# A nanobody against a bacterial NERD domain-containing protein

The starting design was a nanobody modelled against a bacterial NERD domain-containing protein.

Target: MKVQADGFEFEFPGALDAFIFDDKVAASPRFHGLSHAMKAVDLVVELPADTLFIEVKDFHAPDDYDFRSVLPGDERNVRRQRLNHLRDVLVHKFRDTWLYRWAEREAETPDKPVRYLCLLTLDNGLLGVVNKELRRSLPLQPAGPRWQRPLGQSCVVLNPQRWSTAFPAWTLRRA

Starting nanobody: DVQLQASGGGSVQAGGSLRLSCVASQNIDDDYVLGWYRQVPGSQRERVALIIDDSTLYAGSVEGRFTISRDNAKNSIYLQMNNLKPEDSAVYYCRAADGGDYWGQGTQVTVSS

Backbone model:
């Protein structure tokens, strides 16, 4: 199955379904109906044994999420603020997508493990920084005695080169 | 080129444990995607576990039972396999990739019921 997000084309051979989750066309059969206050991942892929939530961010121009664009004279706090903002957006996209997917399922349907893949066009050093922040903030595994089930099994932060290395069967190219 | 030498396979009863080791001929740093894969005859090689940066990814069939790790001082990658099942029987291959793609020779794991 082929699907596009944020200037990339993905191919998932063997997937049961692969679709744009953040579809804002109200007449679309894939329209999620999330409120303005909720976030959504770009792609959902249904595999036989698990579900992928995939977020794609192509850093091709400066914006609120691009902590690489710190200007000369910018303080370290600005870079930290942009990193924190990116982390929060990625966390909210996971949590809100997870909640919607829970709400749309029939009660008797068994849950599949969820895996979160973040495809960011950053060099390896900057990926490590994002990965560290995301691992600290992303609520995948139970942290207290009242939390019985994981929300997701793993989260991996990748750039296009590492995606192709890790997942050669899931082809990735710029569209 | 990086050469990888896998070891630690063997025969074990169901419910048992094994620890696979893979020694690299050169430093394997944080830029490498590291992993363990397995293959039964007549099937494609399947991904079992990866390390990408400090994050790990496991196949659903081994989640909670297998643990991938690294020891940079020994240029080594490990797979701790607990609560083994007959369906875990396969040849296990380690991998290191950073632009080049390097594989170990494989080590057989056989789990009897």
């Amino acid at each position: 199955m082929k699907v596009q997000a944020d200037g990339f084309e993905f191919e998932f051979p063997g997937a049961l379904d692969a679709f744009i989750f953040d579809d804002k066309v109200a007449a679309s059969p894939r329209f999620h109906g999330l409120s303005h206050a909720m976030k959504a991942v770009d792609l959902v892929v249904e595999l036989p044994a698990d579900t992928l939530f995939i977020e794609v961010k192509d850093f091709h121009a400066p914006d609120d999420y691009d902590f690489r664009s710190v200007l000369p004279g910018d303080e370290r706090n600005v870079r930290r603020q942009r990193l924190n903002h990116l982390r929060d957006v990625l966390v909210h996209k996971f949590r809100d997508t997870w909640l919607y997917r829970w709400a749309e399922r029939e009660a008797e349907t068994p849950d599949k493990p969820v895996r979160y893949l973040c495809l960011l066009t950053l060099d390896n050093g900057l990926l490590g920084v994002v990965n560290k922040e995301l691992r600290r903030s992303l609520p995948l595994q139970p942290a207290g005695p009242r939390w019985q089930r994981p929300l997701g099994q793993s989260c991996v932060v990748l750039n296009p080169q590492r995606w192709s290395t890790a997942f050669p069967a899931w082809t990735l190219r710029r569209a | 080129d990086v050469q990888l030498q896998a070891s630690g396979g063997g025969s074990v009863q169901a419910g048992g444990s094994l620890r696979l080791s893979c020694v690299a001929s050169q430093n394997i740093d944080d830029d490498y995607v590291l992993g363990w894969y397995r293959q039964v005859p007549g099937s494609q090689r399947e991904r079992v576990a990866l390390i990408i940066d400090d994050s790990t990814l496991y196949a659903g069939s081994v989640e909670g039972r297998f643990t991938i790790s690294r020891d940079n001082a020994k240029n080594s990658i490990y797979l701790q396999m607990n609560n083994l099942k007959p369906e875990d029987s396969a040849v296990y291959y380690c991998r290191a990739a950073d632009g080049g793609d390097y594989w170990g020779q494989g080590t057989q794991v056989t789990v009897s019921s």

Numbering runs sequentially along each chain, without an antibody scheme. All structures and changes in binding described here were calculated, and none was measured.

The nanobody leaned mostly on CDR2. Its I52 and L57 lay against the target's strand residue V156, while L50 and framework R47 met target A166 and F167. Around them, binder D53 and S55 hydrogen-bonded to the helix carrying target G128 and N131. CDR1 reached target N124, R162 and T165, and at another edge binder Y58 and E63 held target R115.

## CDR2 and the strand surface

The first step changed L to A at position 57 and Y to Q at 58, and predicted binding was sharply reduced. L57 had covered target V156 and F167, and the Y58 backbone had bonded to target R115. The variant found no reliable pose. Alanine may have left that hydrophobic patch bare, although either edit could have been responsible.

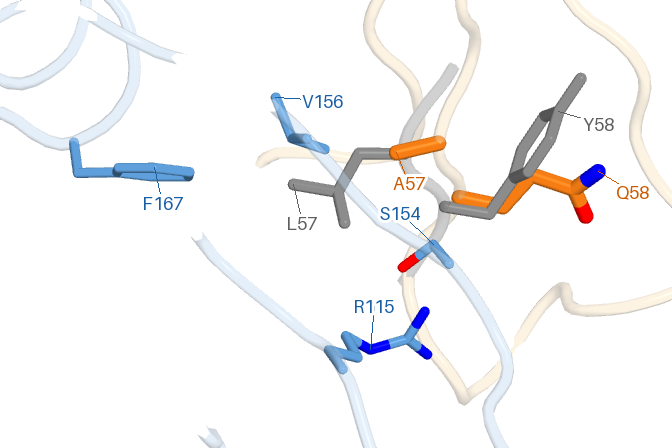
L to A at 57 and Y to Q at 58, overlaid on the parent's pose near target R115, V156 and F167, with old side chains gray, new ones orange and target residues blue. Only one of the repeated predictions is pictured each time, with dashes for its possible hydrogen bonds; the description keeps to bonds found in a majority of the models.

Next came D to H at position 53 with G to N at 99, a pair predicted to weaken binding. Histidine rested against target G128, where aspartate had hydrogen-bonded to the backbone, and N99 found no lasting partner. Binder D30 also lost its backbone bond to target R162.

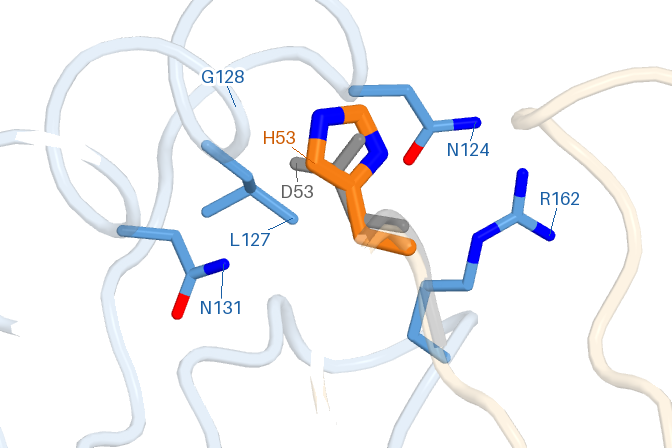
D to H at 53, beside target G128, N131 and R162.

With D to W at position 53 and G to H at 99, predicted binding was essentially unchanged. The large indole spread over target N124, L127, G128, N131 and R162 and bonded to the V157 backbone, while H99 bonded to target Q161. Losses at binder D30 and L57 may have cancelled those gains. The starting design remained the parent sequence.

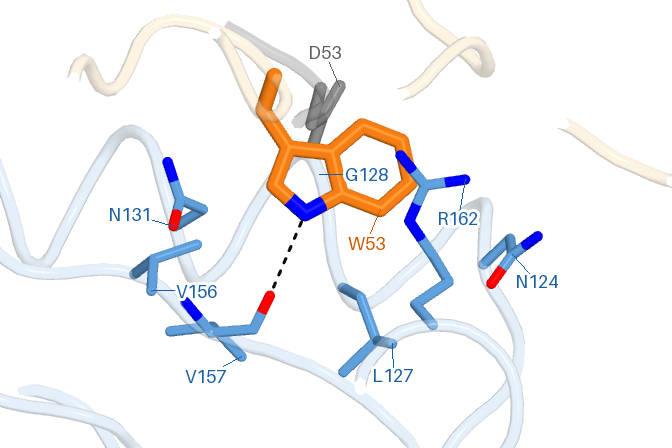
D to W at 53, among target L127, N131, V157 and R162.

Changing L to W at position 50, I to M at 52 and D to N at 54 was predicted to be very damaging. L50 had sat on target A166 and I52 on V156 and L158, while D54 had hardly reached the target. No dependable pose emerged, perhaps because the altered side chains crowded this hydrophobic center.

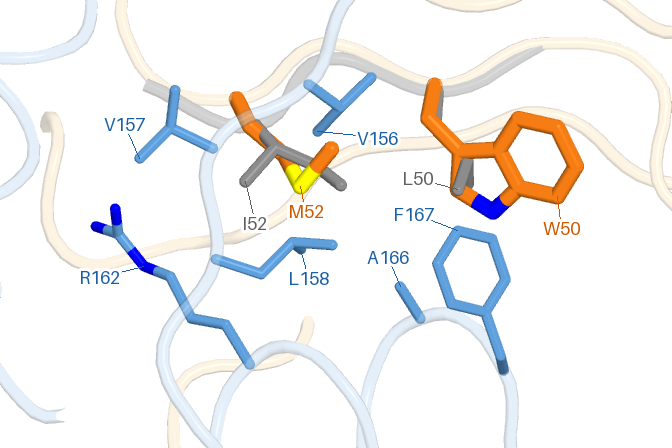
L to W at 50 and I to M at 52, overlaid on the parent's pose near target V156, L158 and A166.

The following step, D to E at position 54 and L to M at 57, was predicted to strengthen binding. Glutamate, one carbon longer, formed a salt bridge with target R135, which aspartate had only grazed. Flexible methionine kept target V156 and F167 and also lay along R115. Either gain could have mattered, and both edits entered the parent sequence.

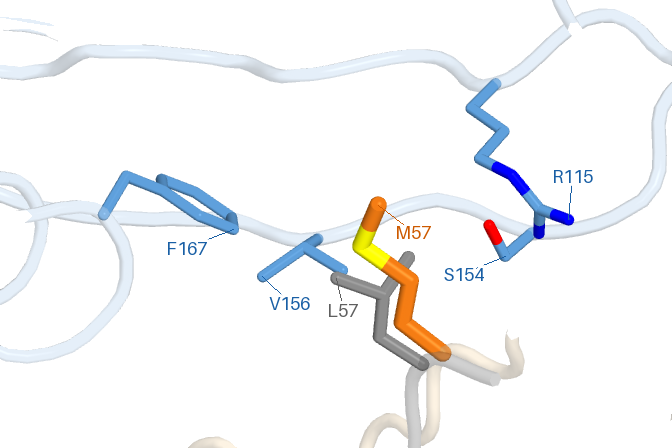
L to M at 57, against target R115, V156 and F167.

## CDR2 and the flanking helices

After D to Y at position 53, S to E at 55 and A to Q at 59, the nanobody was far less likely to bind, by the model. D53 and S55 had both bonded to target N131, and S55 also to the C155 backbone, while A59 had merely brushed R115. All three side chains grew, and the pose became uncertain.

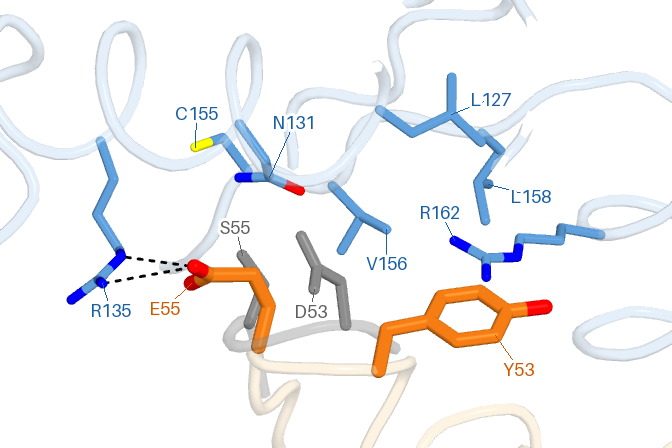
D to Y at 53 and S to E at 55, near target N131, R135 and C155.

L to Y at position 50, Y to R at 58 and A to G at 97 were together predicted to be very harmful. L50 had been touching target F167, and A97 had only skimmed T165. With no trustworthy pose, I could only suspect crowding at 50 or repulsion between the new arginine and target R115.

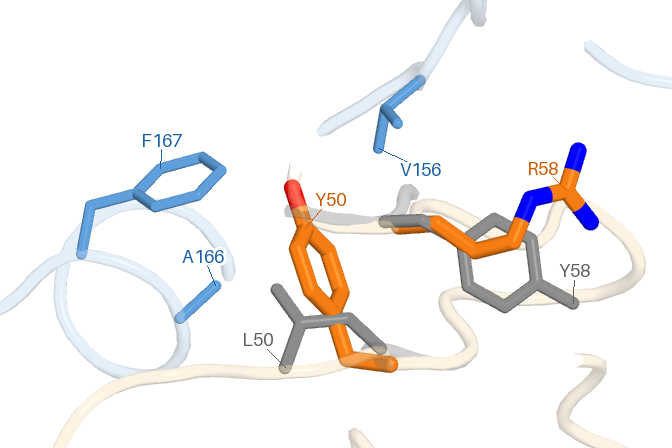
L to Y at 50 and Y to R at 58, overlaid on the parent's pose near target V156, A166 and F167.

Then came D to Y at position 31 and S to Y at 55, and predicted binding fell steeply. The first edit removed the charge that had paired with target R162. The second put a ring where a small hydroxyl had bridged target N131 and C155. The model could not place this variant with confidence.

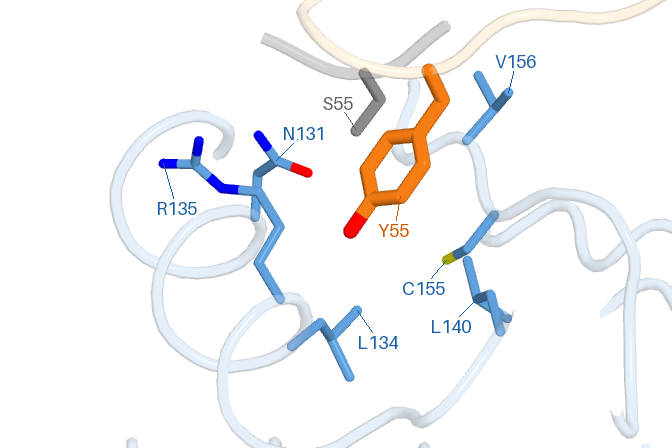
S to Y at 55, near target N131, R135 and C155.

The combination of D to P at position 30, D to R at 53 and S to T at 55 was predicted to weaken binding greatly. Again, no convincing pose appeared. Proline may have constrained the backbone that had bonded to target R162, arginine brought positive charge near that same residue, and threonine added a branch by target N131.

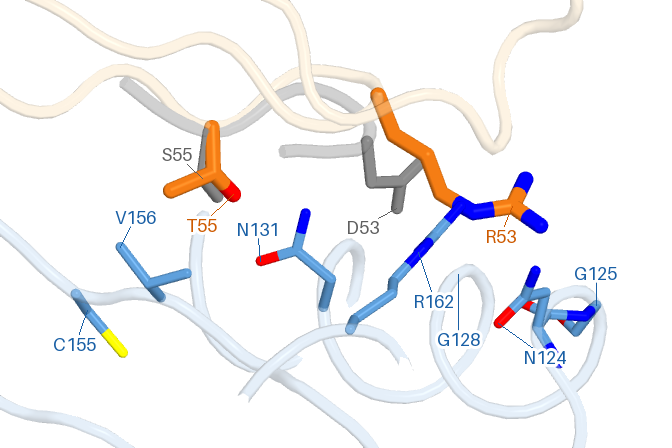
D to R at 53 and S to T at 55, overlaid on the parent's pose near target N131, C155 and R162.

## CDR1, CDR2 and the surface around target R162

V to I at position 33, with A to G at 59, was predicted to be advantageous. Isoleucine kept valine's contacts with target T165 and A166 and extended to R162, while position 59 stayed peripheral. The salt bridge to R162 passed from binder D31 to D53, and binder R47 reached target W170. Fuller packing at 33 was a plausible, unproven cause. This became the parent sequence.

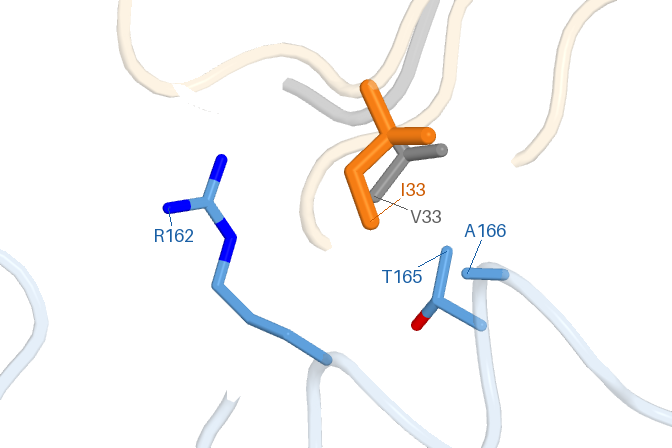
V to I at 33, against target R162, T165 and A166.

Three conservative edits followed, D to E at position 53, S to N at 55 and Y to F at 58, and predicted binding was greatly reduced. E53 retained the salt bridge to target R162, F58 retained the backbone bond to R115, and N55 added R135 and V156. Binder M57 slipped off target V156, but the contacts hardly explained so large a drop.

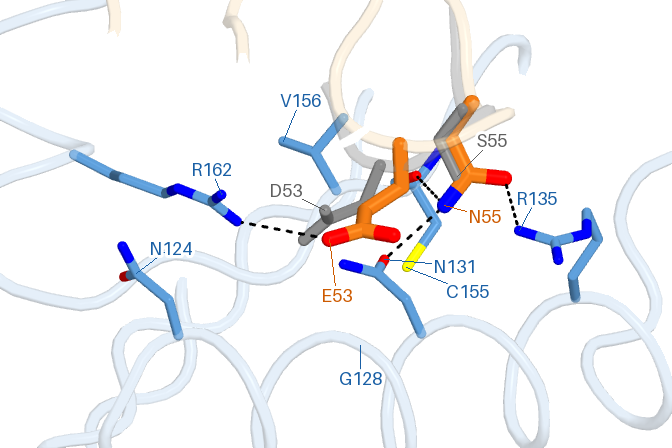
D to E at 53 and S to N at 55, near target N131, R135 and R162.

The model rated D to A at position 53, with A to G at 97, as much less likely to bind. Alanine gave up the salt bridge to target R162 and the backbone bond to N131, while position 97 still only skimmed T165. Binder D31 took over the salt bridge, so that charge pair alone seemed an incomplete explanation. M57 also lost target L117.

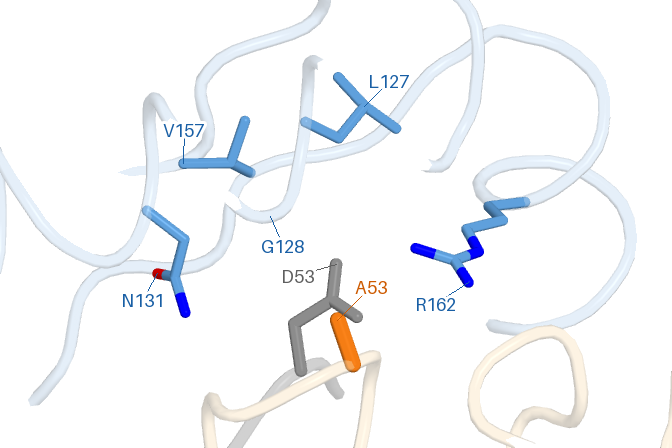
D to A at 53, near target G128, N131 and R162.

D to E at position 53 returned, now with G to Y at 59, and was predicted to be strongly damaging. No pose was credible. Tyrosine added bulk where glycine had just approached target D50 and R115. Glutamate, the longer partner for target R162, had now featured in two large predicted losses, though never alone.

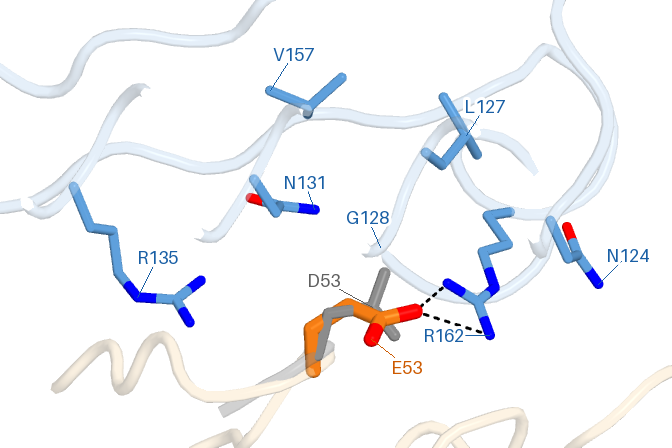
D to E at 53, near target N131, R135 and R162.

I to A at position 33 and M to L at 57 were predicted to weaken binding severely. I33 had covered target R162, T165 and A166, and M57 had spanned R115, L117, S154, V156 and F167. The pose could no longer be trusted. Since leucine had supported a pose earlier, the shrinkage at 33 was my stronger suspect.

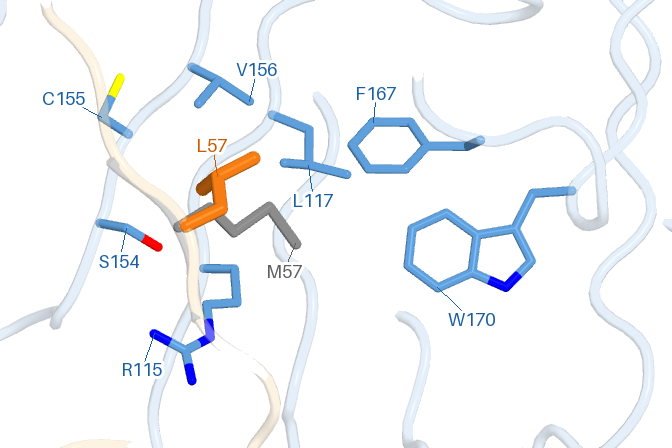
M to L at 57, overlaid on the parent's pose near target L117, V156 and F167.

## The arginines at the rim

With D to S at position 30, Y to D at 58 and D to H at 98, predicted binding was improved. D58 kept the backbone bond to target R115 and added a salt bridge, as binder E63 lost its own. S30 restored a backbone bond to target R162, although D53 lost its salt bridge there, and H98 made no stable contact. No edit could be credited separately, and all three joined the parent sequence.

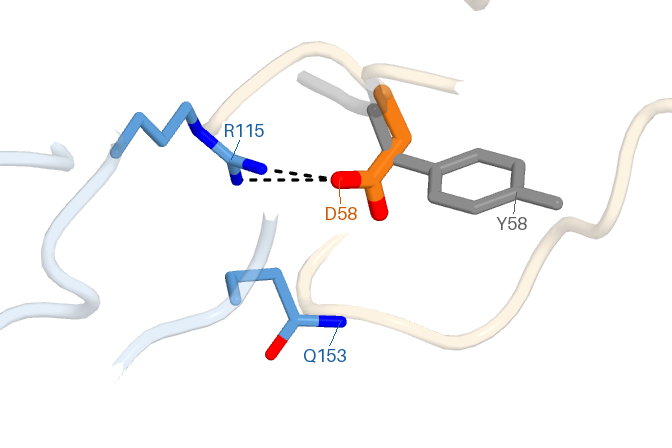
Y to D at 58, beside target R115 and Q153.

E to D at position 54, together with S to E at 55, was predicted to be highly damaging. The shorter D54 lost its salt bridge to target R135. E55 picked it up but lacked serine's hydrogen bond to N131. Moving the charge along by one residue apparently did not replace the earlier arrangement.

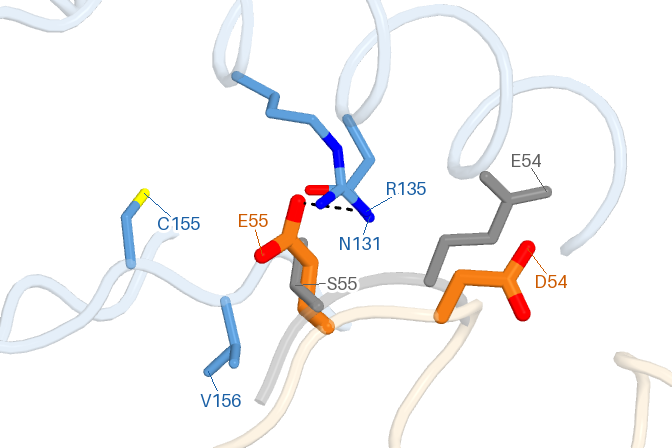
E to D at 54 and S to E at 55, near target N131 and R135.

## The interface as a whole

The best design carried S30, I33, E54, M57, D58, G59 and H98. It had a confident pose and was predicted to bind far better than the start.

Final nanobody: DVQLQASGGGSVQAGGSLRLSCVASQNIDSDYILGWYRQVPGSQRERVALIIDESTMDGGSVEGRFTISRDNAKNSIYLQMNNLKPEDSAVYYCRAAHGGDYWGQGTQVTVSS

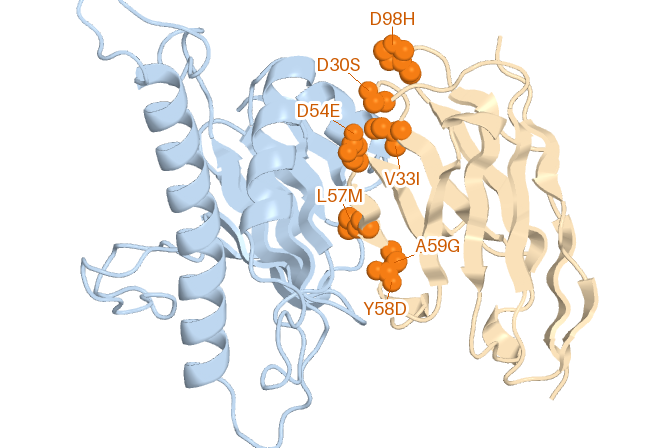
The final complex, with the target pale blue, the binder pale orange and side chains that differ from the start as orange spheres.

The predictions favored a hydrophobic center of medium-sized side chains. Binder L50, I52 and M57 covered target V156, L158, A166 and F167, with methionine also reaching L117 and W170. Binder I33 and R95 met target T165, and R47 lay on F167.

Around that center, they favored acids facing the target's arginines: binder D31 for R162, E54 for R135 and D58 for R115. Target N131 was served by binder D53 and the small, polar S55. Tryptophan at 53 was predicted to be tolerated in one pairing, but added contacts there brought no net gain.

The model disfavored variants that replaced S55, put aromatic rings at 50, cut 33 or 57 down to alanine, or placed arginine at 53 or 58. Since those edits all came with others, they were cautions about combinations rather than verdicts on single residues.